Q: The target is a DUF5348 domain-containing protein from Bacillota: MHHVHQLVYCPSSKRWHAYEGENYCCPILAGDVICIRVQDRYFPARVERDTRWYLLIGDDKFVLHPKQKYDTILLF

The starting nanobody, numbered sequentially, is: QVQLVESGGGLVQAGGSLRLSCAASGSISSDNVRGWYRQAPGKQRELVAAIILGDTIKYADSVKGRFTLSRDNAKNTVYLQMNSLKPEDTAVYYCNVISGYEYWGQGTQVTVSS

Backbone model:
């Protein structure tokens, strides 16, 4: 699906970047709402940063690990 | 397990209005996103409007003030009221639901003549 992106952490900018395949799309900003894929299902989440990047999925915090890659549907 | 039926597209003069409907059958979780995307020939598909978690509505900048997204929960339907239509709004409009999985409608053509 062409609007599904992979989130990859960029150490030089200290931000998560969205890619469609090898093509850079955009940075992810705190306050953005995205859908994150967990075990083949998508959940809406708000992107947040305090000392670490995390997603708020309902009331739960999901910490984004910089060495992991995550599939997402962008909502912007 | 979710099927989407779109209606309301067509041909309209600039300045006119159309109302798109997207009825969903099947079970949609409370943690869902419902909305509309559009794609003009040779362009990337873009978000038009979405209701996130049933409460927050987000609009593309190009349609703010002209388009209104609403819902009727009893009919399991979302509506896109499109006012003050412009030729650049011409596109195939797709209903989209994210409820665990992503579901798409078949697309409905909206053509705005000058």
């Amino acid at each position: 699906m062409h609007h599904v992106h992979q989130l990859v952490y960029c150490p030089s900018s200290k931000r998560w970047h969205a890619y469609e395949g090898e093509n850079y799309c955009c940075p992810i900003l705190a306050g953005d709402v995205i859908c994150i894929r967990v075990q083949d299902r998508y959940f809406p989440a708000r992107v947040e940063r305090d000392t670490r990047w995390y997603l708020l999925i309902g009331d739960d915090k999901f910490v984004l690990h910089p060495k992991q890659k995550y599939d997402t549907i962008l909502l912007f | 397990q979710v099927q989407l039926v779109e209606s309301g597209g067509g041909l309209v003069q600039a300045g006119g209005s159309l109302r798109l409907s997207c009825a969903a059958s099947g079970s949609i979780s409370s943690d869902n996103v419902r909305g509309w995307y559009r794609q003009a020939p040779g362009k990337q598909r873009e978000l038009v409007a979405a209701i996130i978690l049933g409460d927050t509505i987000k609009y593309a900048d190009s349609v703010k003030g002209r388009f209104t997204l609403s819902r009727d929960n009893a009919k399991n339907t979302v509506y896109l009221q499109m006012n003050s239509l412009k030729p650049e709004d011409t596109a195939v409009y797709y209903c989209n639901v994210i409820s665990g999985y992503e579901y798409w409608g078949q697309g409905t053509q909206v053509t705005v003549s000058s």

A: None of these binders has been made or tested; structures and binding effects alike are predictions.

Q: Is swapping the binder's Val33 to Phe and Gly100 to Glu predicted to be neutral for binding?

A: No, it is highly detrimental. In the parent, the best design so far, Val33 in CDR1 rests against target Pro44 and Leu75, while Gly100 in CDR3 hydrogen-bonds backbone to backbone with target Tyr42. The variant has no reliable pose. Either larger side chain could crowd the interface.

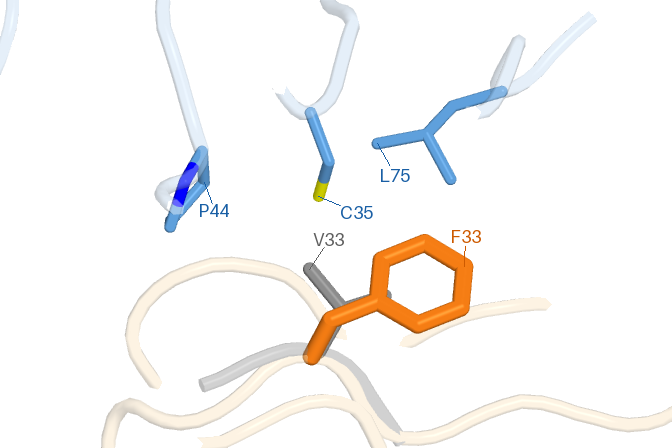
Val33 to Phe, laid onto the parent's pose near target Cys35, Pro44 and Leu75, with the old side chain gray, the new one orange and target residues blue. These views use one predicted model apiece and draw its polar contacts as dashes; only those that persist from model to model count as bonds in the text.

Q: True or false: Asp31 to Glu would cost the binder some predicted binding.

A: False; binding is retained, and the parent stays. This CDR1 residue goes from grazing target Pro44 to lying against it, but the longer reach makes little difference.

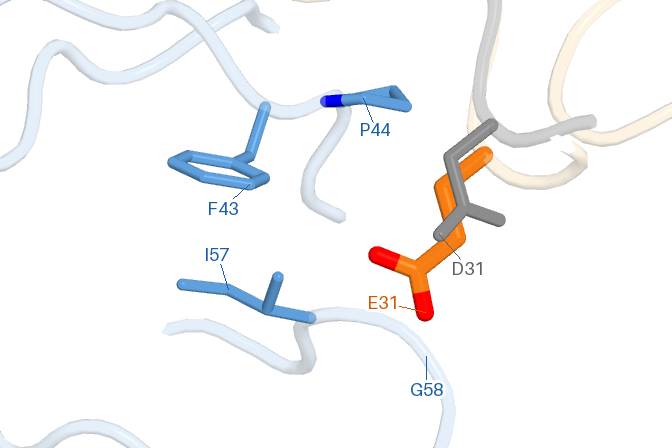
Asp31 to Glu beside target Phe43, Pro44, Ile57 and Gly58.

Q: Is predicted binding increased, decreased or unchanged by Ser99 to Asp, Gly100 to Thr and Glu102 to Phe?

A: Sharply decreased, with no dependable pose. In the parent's CDR3, Ser99 brushes target Arg41, Gly100 pairs with target Tyr42, and Glu102 hydrogen-bonds to target His3 and touches Ile73. Phenylalanine cannot make that side-chain bond and threonine may strain the backbone pairing, but neither is tested alone.

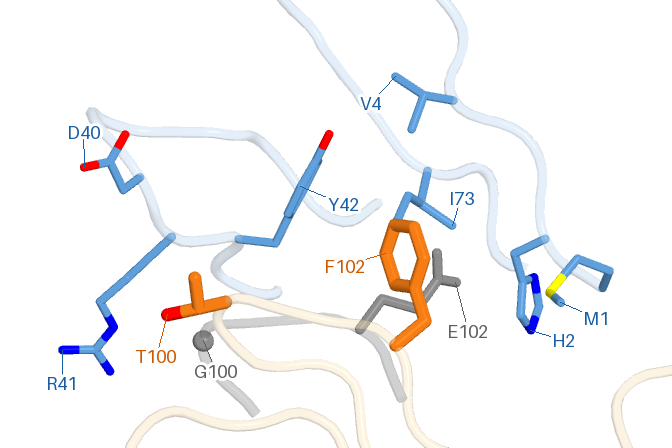
Glu102 to Phe and Gly100 to Thr, with target His2, Arg41, Tyr42 and Ile73.

Q: Suppose I'm considering the Lys58 to Glu variant. Is it expected to bind better or worse than the parent?

A: Neither, it's about the same, so the parent stands. In CDR2, the lysine skims target Leu75 and Phe76, whereas glutamate settles against Phe76. Binder Arg45 gains target Met1 as binder Ile52 loses Leu75. Charge here seems to matter little in this parent.

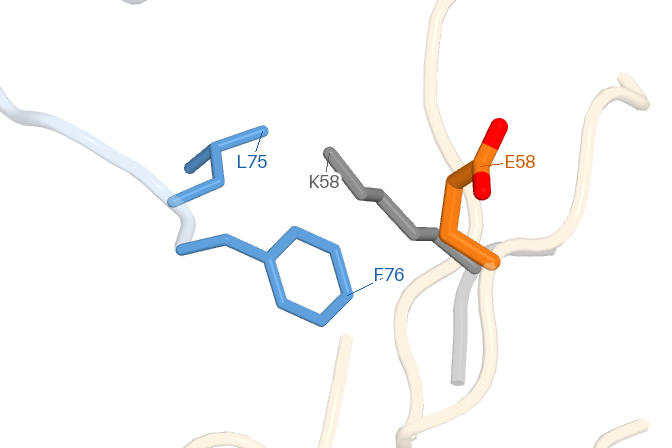
Lys58 to Glu next to target Leu75 and Phe76.

Q: Is predicted binding preserved with Val33 to Phe and Glu102 to His?

A: No, it's greatly reduced, and no convincing pose emerges. Phenylalanine again replaces the compact valine against target Pro44 and Leu75, and histidine removes the acid bonded to target His3. Both Phe33 variants fare badly, which casts suspicion on the ring without isolating it.

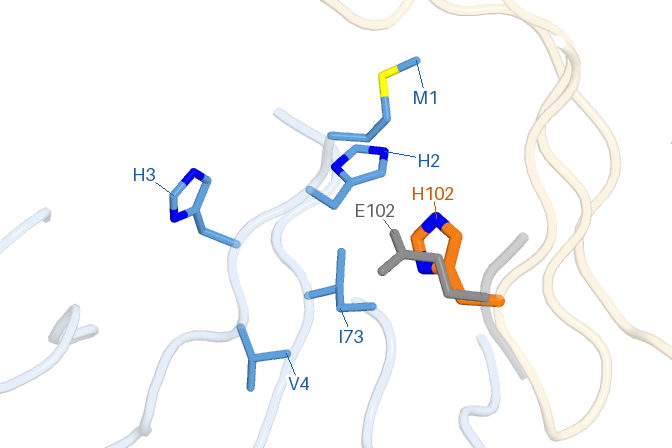
Glu102 to His among target Met1, His2, His3, Val4 and Ile73.

Q: If I introduce Asp31 to Ile, Tyr101 to Arg and Glu102 to Asp, does predicted binding go down?

A: No, it holds steady, and the parent remains. Ile31 leans on target Pro44. Asp102 trades the bond to target His3 for contact with His2, which binder Tyr37 and Trp104 also reach. Arg101, replacing a lightly touching tyrosine, puts positive charge near target Arg41. Gains and repulsion may cancel.

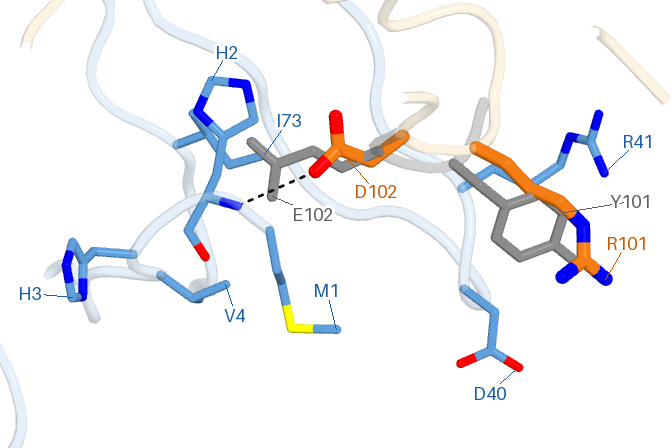
Glu102 to Asp and Tyr101 to Arg, with target His2, His3, Asp40 and Arg41.

Q: Are Asp31 to Glu, Thr56 to Ile and Glu102 to Asp together neutral in the predictions?

A: No, they are strongly beneficial, and this becomes the parent. Asp102 hydrogen-bonds to target His2, including its backbone, instead of His3. Framework Tyr37 also bonds to His2, and framework Arg45 to the backbone of target Met1. Glu31 meets target Pro44, and Ile56 in CDR2 just reaches target Arg46. The shorter acid plausibly suits the target's N-terminus, though the credit belongs to the combination.

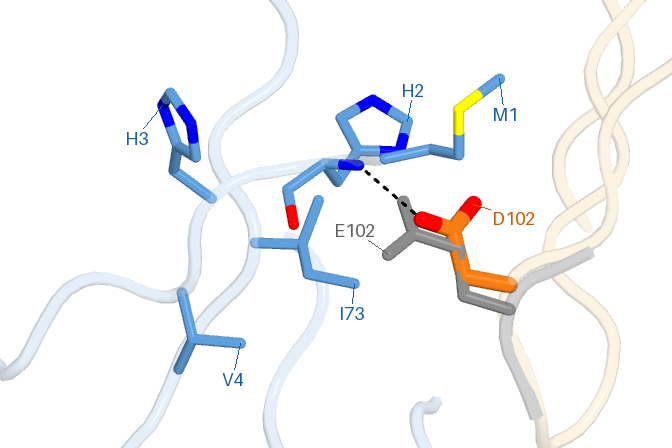
Glu102 to Asp by target Met1, His2, His3, Val4 and Ile73.

Q: True or false: Gly100 to Arg would cost predicted binding.

A: True, a great deal is lost. This lone swap leaves no trustworthy pose in place of the one pairing Gly100 with target Tyr42. Glycine probably allows a close approach or backbone shape that arginine cannot.

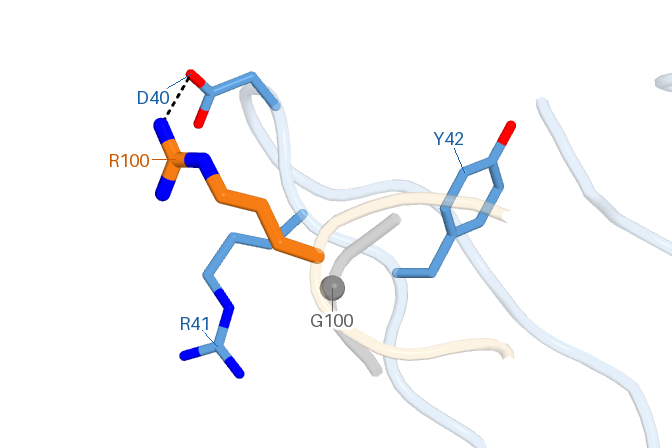
Gly100 to Arg near target Asp40, Arg41 and Tyr42.

Q: How would you classify the predicted effect of Asn32 to Asp with Ile56 to Val?

A: Binding is increased, and both swaps carry forward. CDR1 position 32 only grazes target Pro44 either way. Val56 nestles against target Val33, where isoleucine merely brushed target Arg46. Binder Ile52 gains target Pro44 and binder Leu53 gains target Val33 and Ala45, while binder Glu31 and Val33 ease off Pro44. The smaller side chain may let CDR2 seat better, though Asp32 could contribute.

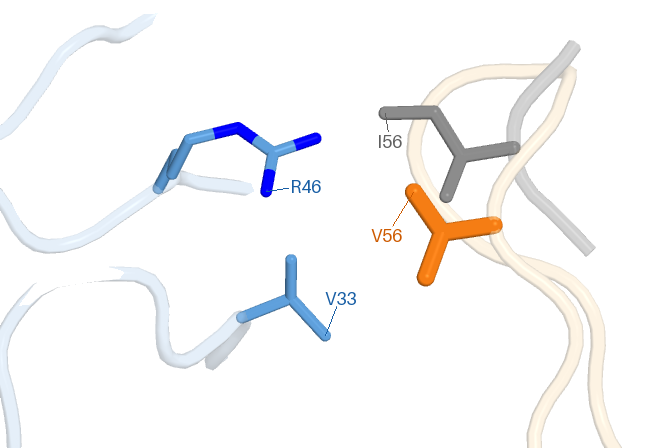
Ile56 to Val alongside target Val33 and Arg46.

Q: Would a variant with Ile52 to Leu, Ser99 to Arg and Tyr101 to Trp be expected to bind better or worse?

A: Much worse, without a credible pose. The parent's Ile52 fits against target Val33, Ile34, Pro44 and Leu75, where leucine's different branching might fit poorly. Ser99 and Tyr101 border target Arg41, so added positive charge or bulk there could also be responsible.

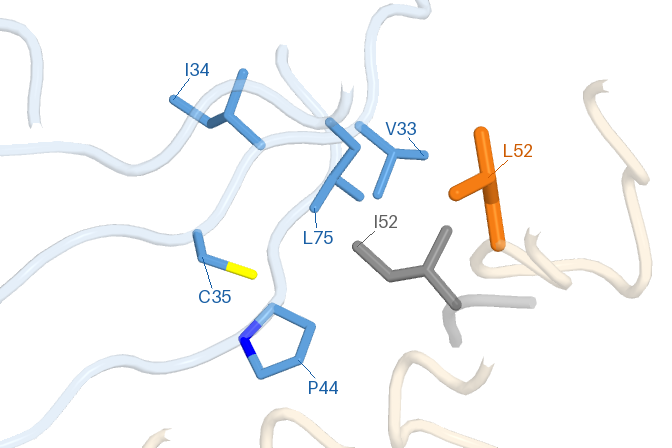
Ile52 to Leu amid target Val33, Ile34, Cys35, Pro44 and Leu75.

Q: Does predicted binding survive Val56 to Ile, Asn96 to Lys and Tyr101 to Asn?

A: No, it falls steeply, and the pose is uncertain. In the parent, Val56 touches target Val33, Asn96 in CDR3 hydrogen-bonds to target His2, and Tyr101 lies along target Arg41. An earlier parent accommodates Ile56, so the long, charged lysine or the missing aromatic ring seems the likelier cause.

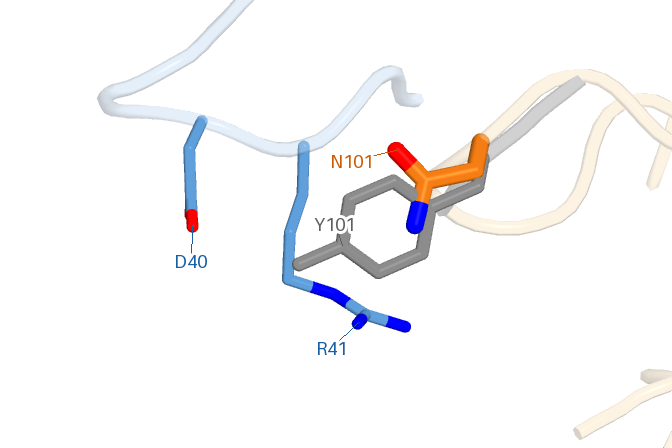
Tyr101 to Asn, laid onto the parent's pose near target Asp40 and Arg41.

Q: With Ile52 to Tyr, Gly100 to Arg and Asp102 to Asn, does predicted binding go down?

A: Yes, it drops heavily, and the binder shifts. Tyr52 keeps target Val33 and Pro44 but loses Ile34 and Leu75. Arg100 forms a salt bridge with target Asp40 but gives up the Tyr42 pairing, and Asn102 leaves target His2 for Ile73. Binder Asp32 also gains a salt bridge, with target Arg41, yet the new charge pairs apparently cannot replace the original fit.

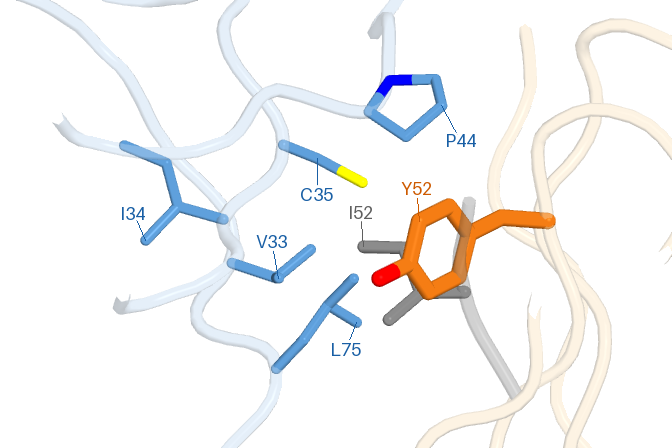
Ile52 to Tyr, with target Val33, Ile34, Cys35, Pro44 and Leu75.

Q: Is Lys58 to Ser plus Gly100 to Ser a neutral change for modelled binding?

A: No, it is very detrimental, and the pose moves. Ser58 retains the lysine's hydrogen bond to the backbone of target Leu75 but not its packing. Ser100 loses the bond to target Tyr42 and only skims Arg37, Asp40 and Arg41. Even a small side chain at 100 may be too much, although the other swap could share the blame.

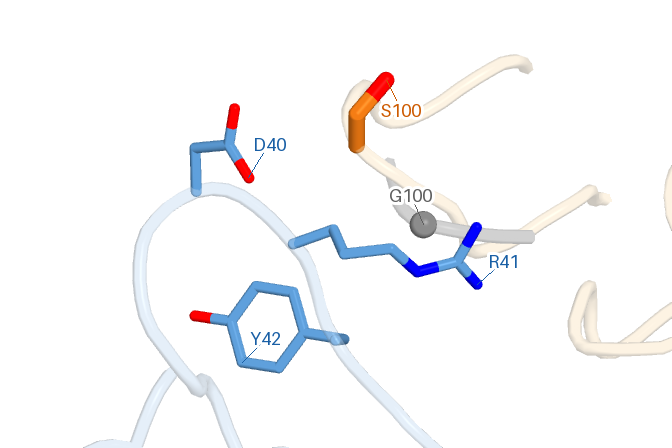
Gly100 to Ser beside target Asp40, Arg41 and Tyr42.

Q: True or false: Glu31 to Ile, Ser99 to Asp and Tyr101 to Arg would weaken predicted binding.

A: True, and by a lot. Ile31 loses light contact with target Pro44 and Gly58, and Asp99 grazes target Arg41 just as serine does. Arg101 abandons the tyrosine's contact with Arg41, perhaps through repulsion, and CDR2 loosens from target Val33. Ile31 and Arg101 are tolerated in an earlier variant, so their effect seems to depend on the surrounding sequence.

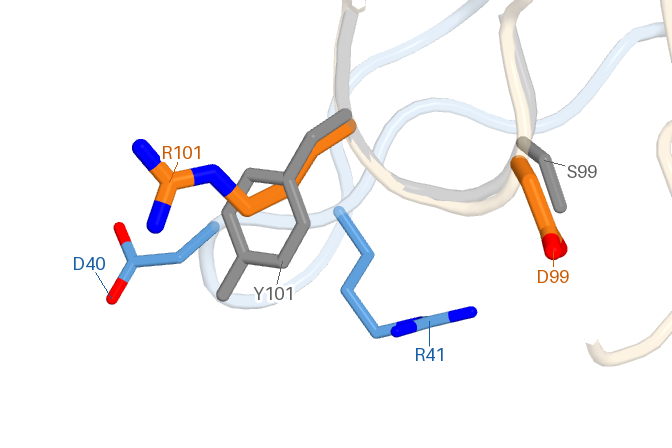
Tyr101 to Arg and Ser99 to Asp near target Asp40 and Arg41.

Q: Does Ser30 to Arg leave predicted binding increased, decreased or unchanged?

A: Essentially unchanged, so the swap is not kept. Neither side chain at this CDR1 position makes lasting contact with the target, which probably explains the tolerance.

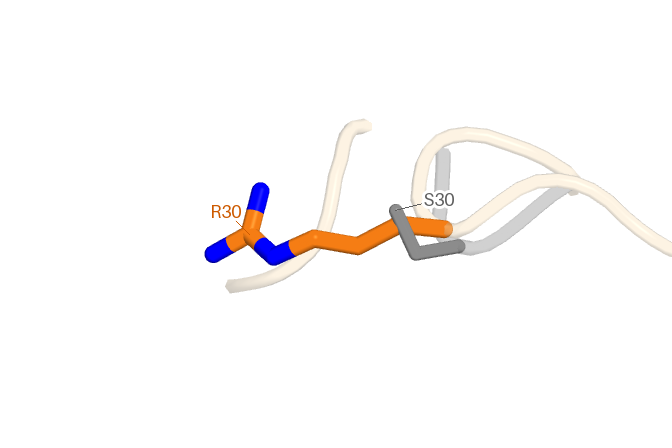
Ser30 to Arg, with no target residue close enough to draw.

Q: If I pick Leu53 to Arg with Asp102 to Leu, should I expect better or worse binding?

A: Far worse; the prediction settles on no reliable pose. In the parent, Leu53 in CDR2 covers target Val33, Pro44, Ala45 and Arg46, and Asp102 bonds to target His2. The variant puts charge on a largely nonpolar patch and a hydrocarbon at a polar site. Either mismatch might suffice.

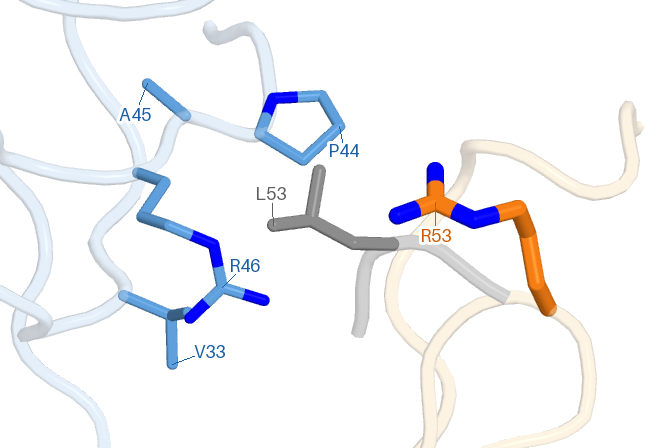
Leu53 to Arg, laid onto the parent's pose by target Val33, Pro44, Ala45 and Arg46.

Q: Is predicted binding preserved in the Arg34 to Met variant?

A: Preserved and improved, making it the new parent. Neither residue at this CDR1 position touches the target steadily, so the contacts don't explain the gain. An indirect effect on loop shape or charge is possible.

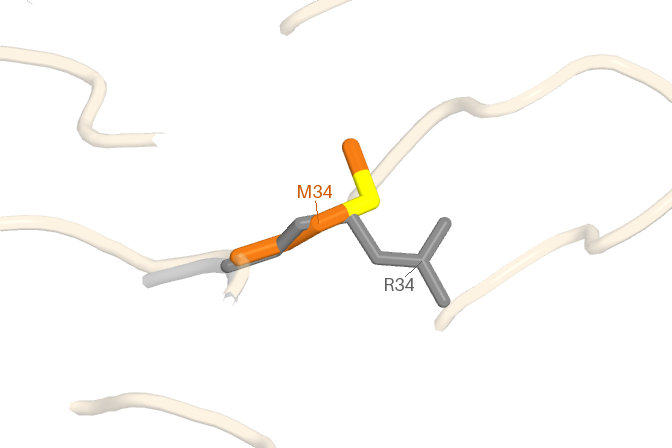
Arg34 to Met, with no target residue within drawing range.

Q: So if I introduce Asn96 to Ser and Asp102 to Ser, does predicted binding go down?

A: Yes, it drops, and the parent is kept. Both serines hydrogen-bond to target His2, but position 102 loses its bond to that residue's backbone. Binder Lys58 also loses its bond to target Leu75, although binder Leu47 gains contact there. Serine may be too short to reproduce the parent's arrangement.

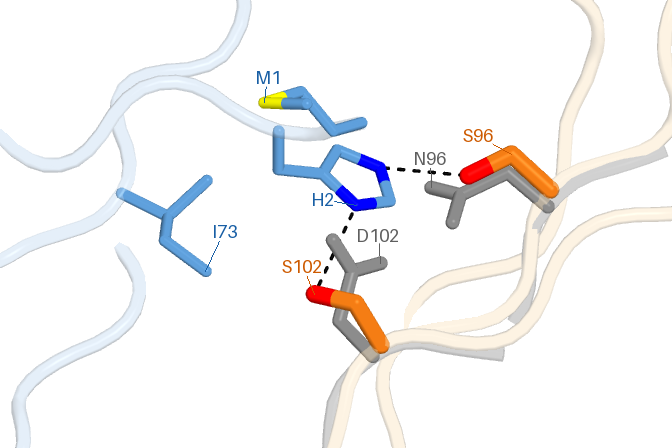
Asp102 to Ser and Asn96 to Ser, with target Met1, His2 and Ile73.

Q: Which design comes out best overall?

A: The Arg34 to Met variant, which also carries Asp31 to Glu, Asn32 to Asp, Thr56 to Val and Glu102 to Asp. Its modelled interface is confident, and it is predicted to bind far better than the start.

Its sequence is: QVQLVESGGGLVQAGGSLRLSCAASGSISSEDVMGWYRQAPGKQRELVAAIILGDVIKYADSVKGRFTLSRDNAKNTVYLQMNSLKPEDTAVYYCNVISGYDYWGQGTQVTVSS

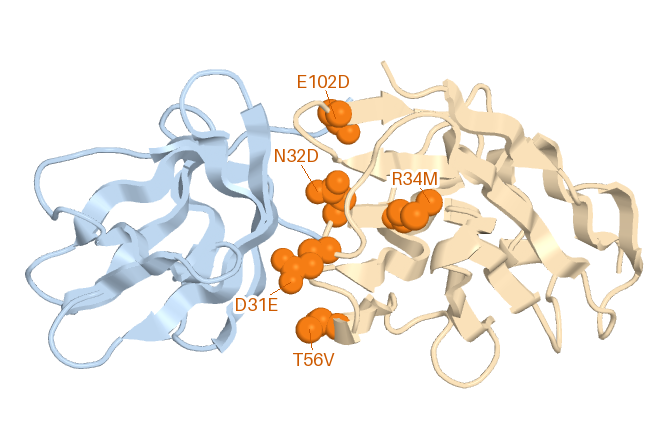
The final complex, with the target pale blue, the binder pale orange and side chains that differ from the start as orange spheres.

Q: What does this target want from a binder?

A: The predictions favor compact nonpolar side chains on the target's Val33, Pro44 and Leu75 patch, supplied by binder Val33, Ile52, Leu53 and Val56. Nearby, binder Leu47 meets target Phe76, Lys58 bonds to the backbone of target Leu75, and Ile98 covers target Cys35 and Ile73.

They favor glycine at binder position 100 for backbone pairing with target Tyr42, and tyrosine at 101 against target Arg41. Target His2 suits short hydrogen-bonding partners, binder Asn96 and Asp102, flanked by the rings of Tyr37 and Trp104. Away from the contacts, methionine is preferred to arginine at binder position 34.

The clearest thing to avoid is replacing binder Gly100, since every such variant is predicted to bind far worse. Aromatic rings at binder positions 33 or 52, positive charge at 53, 96 or 99, and nonpolar residues at 102 also look unfavorable, though that evidence comes only from combined swaps.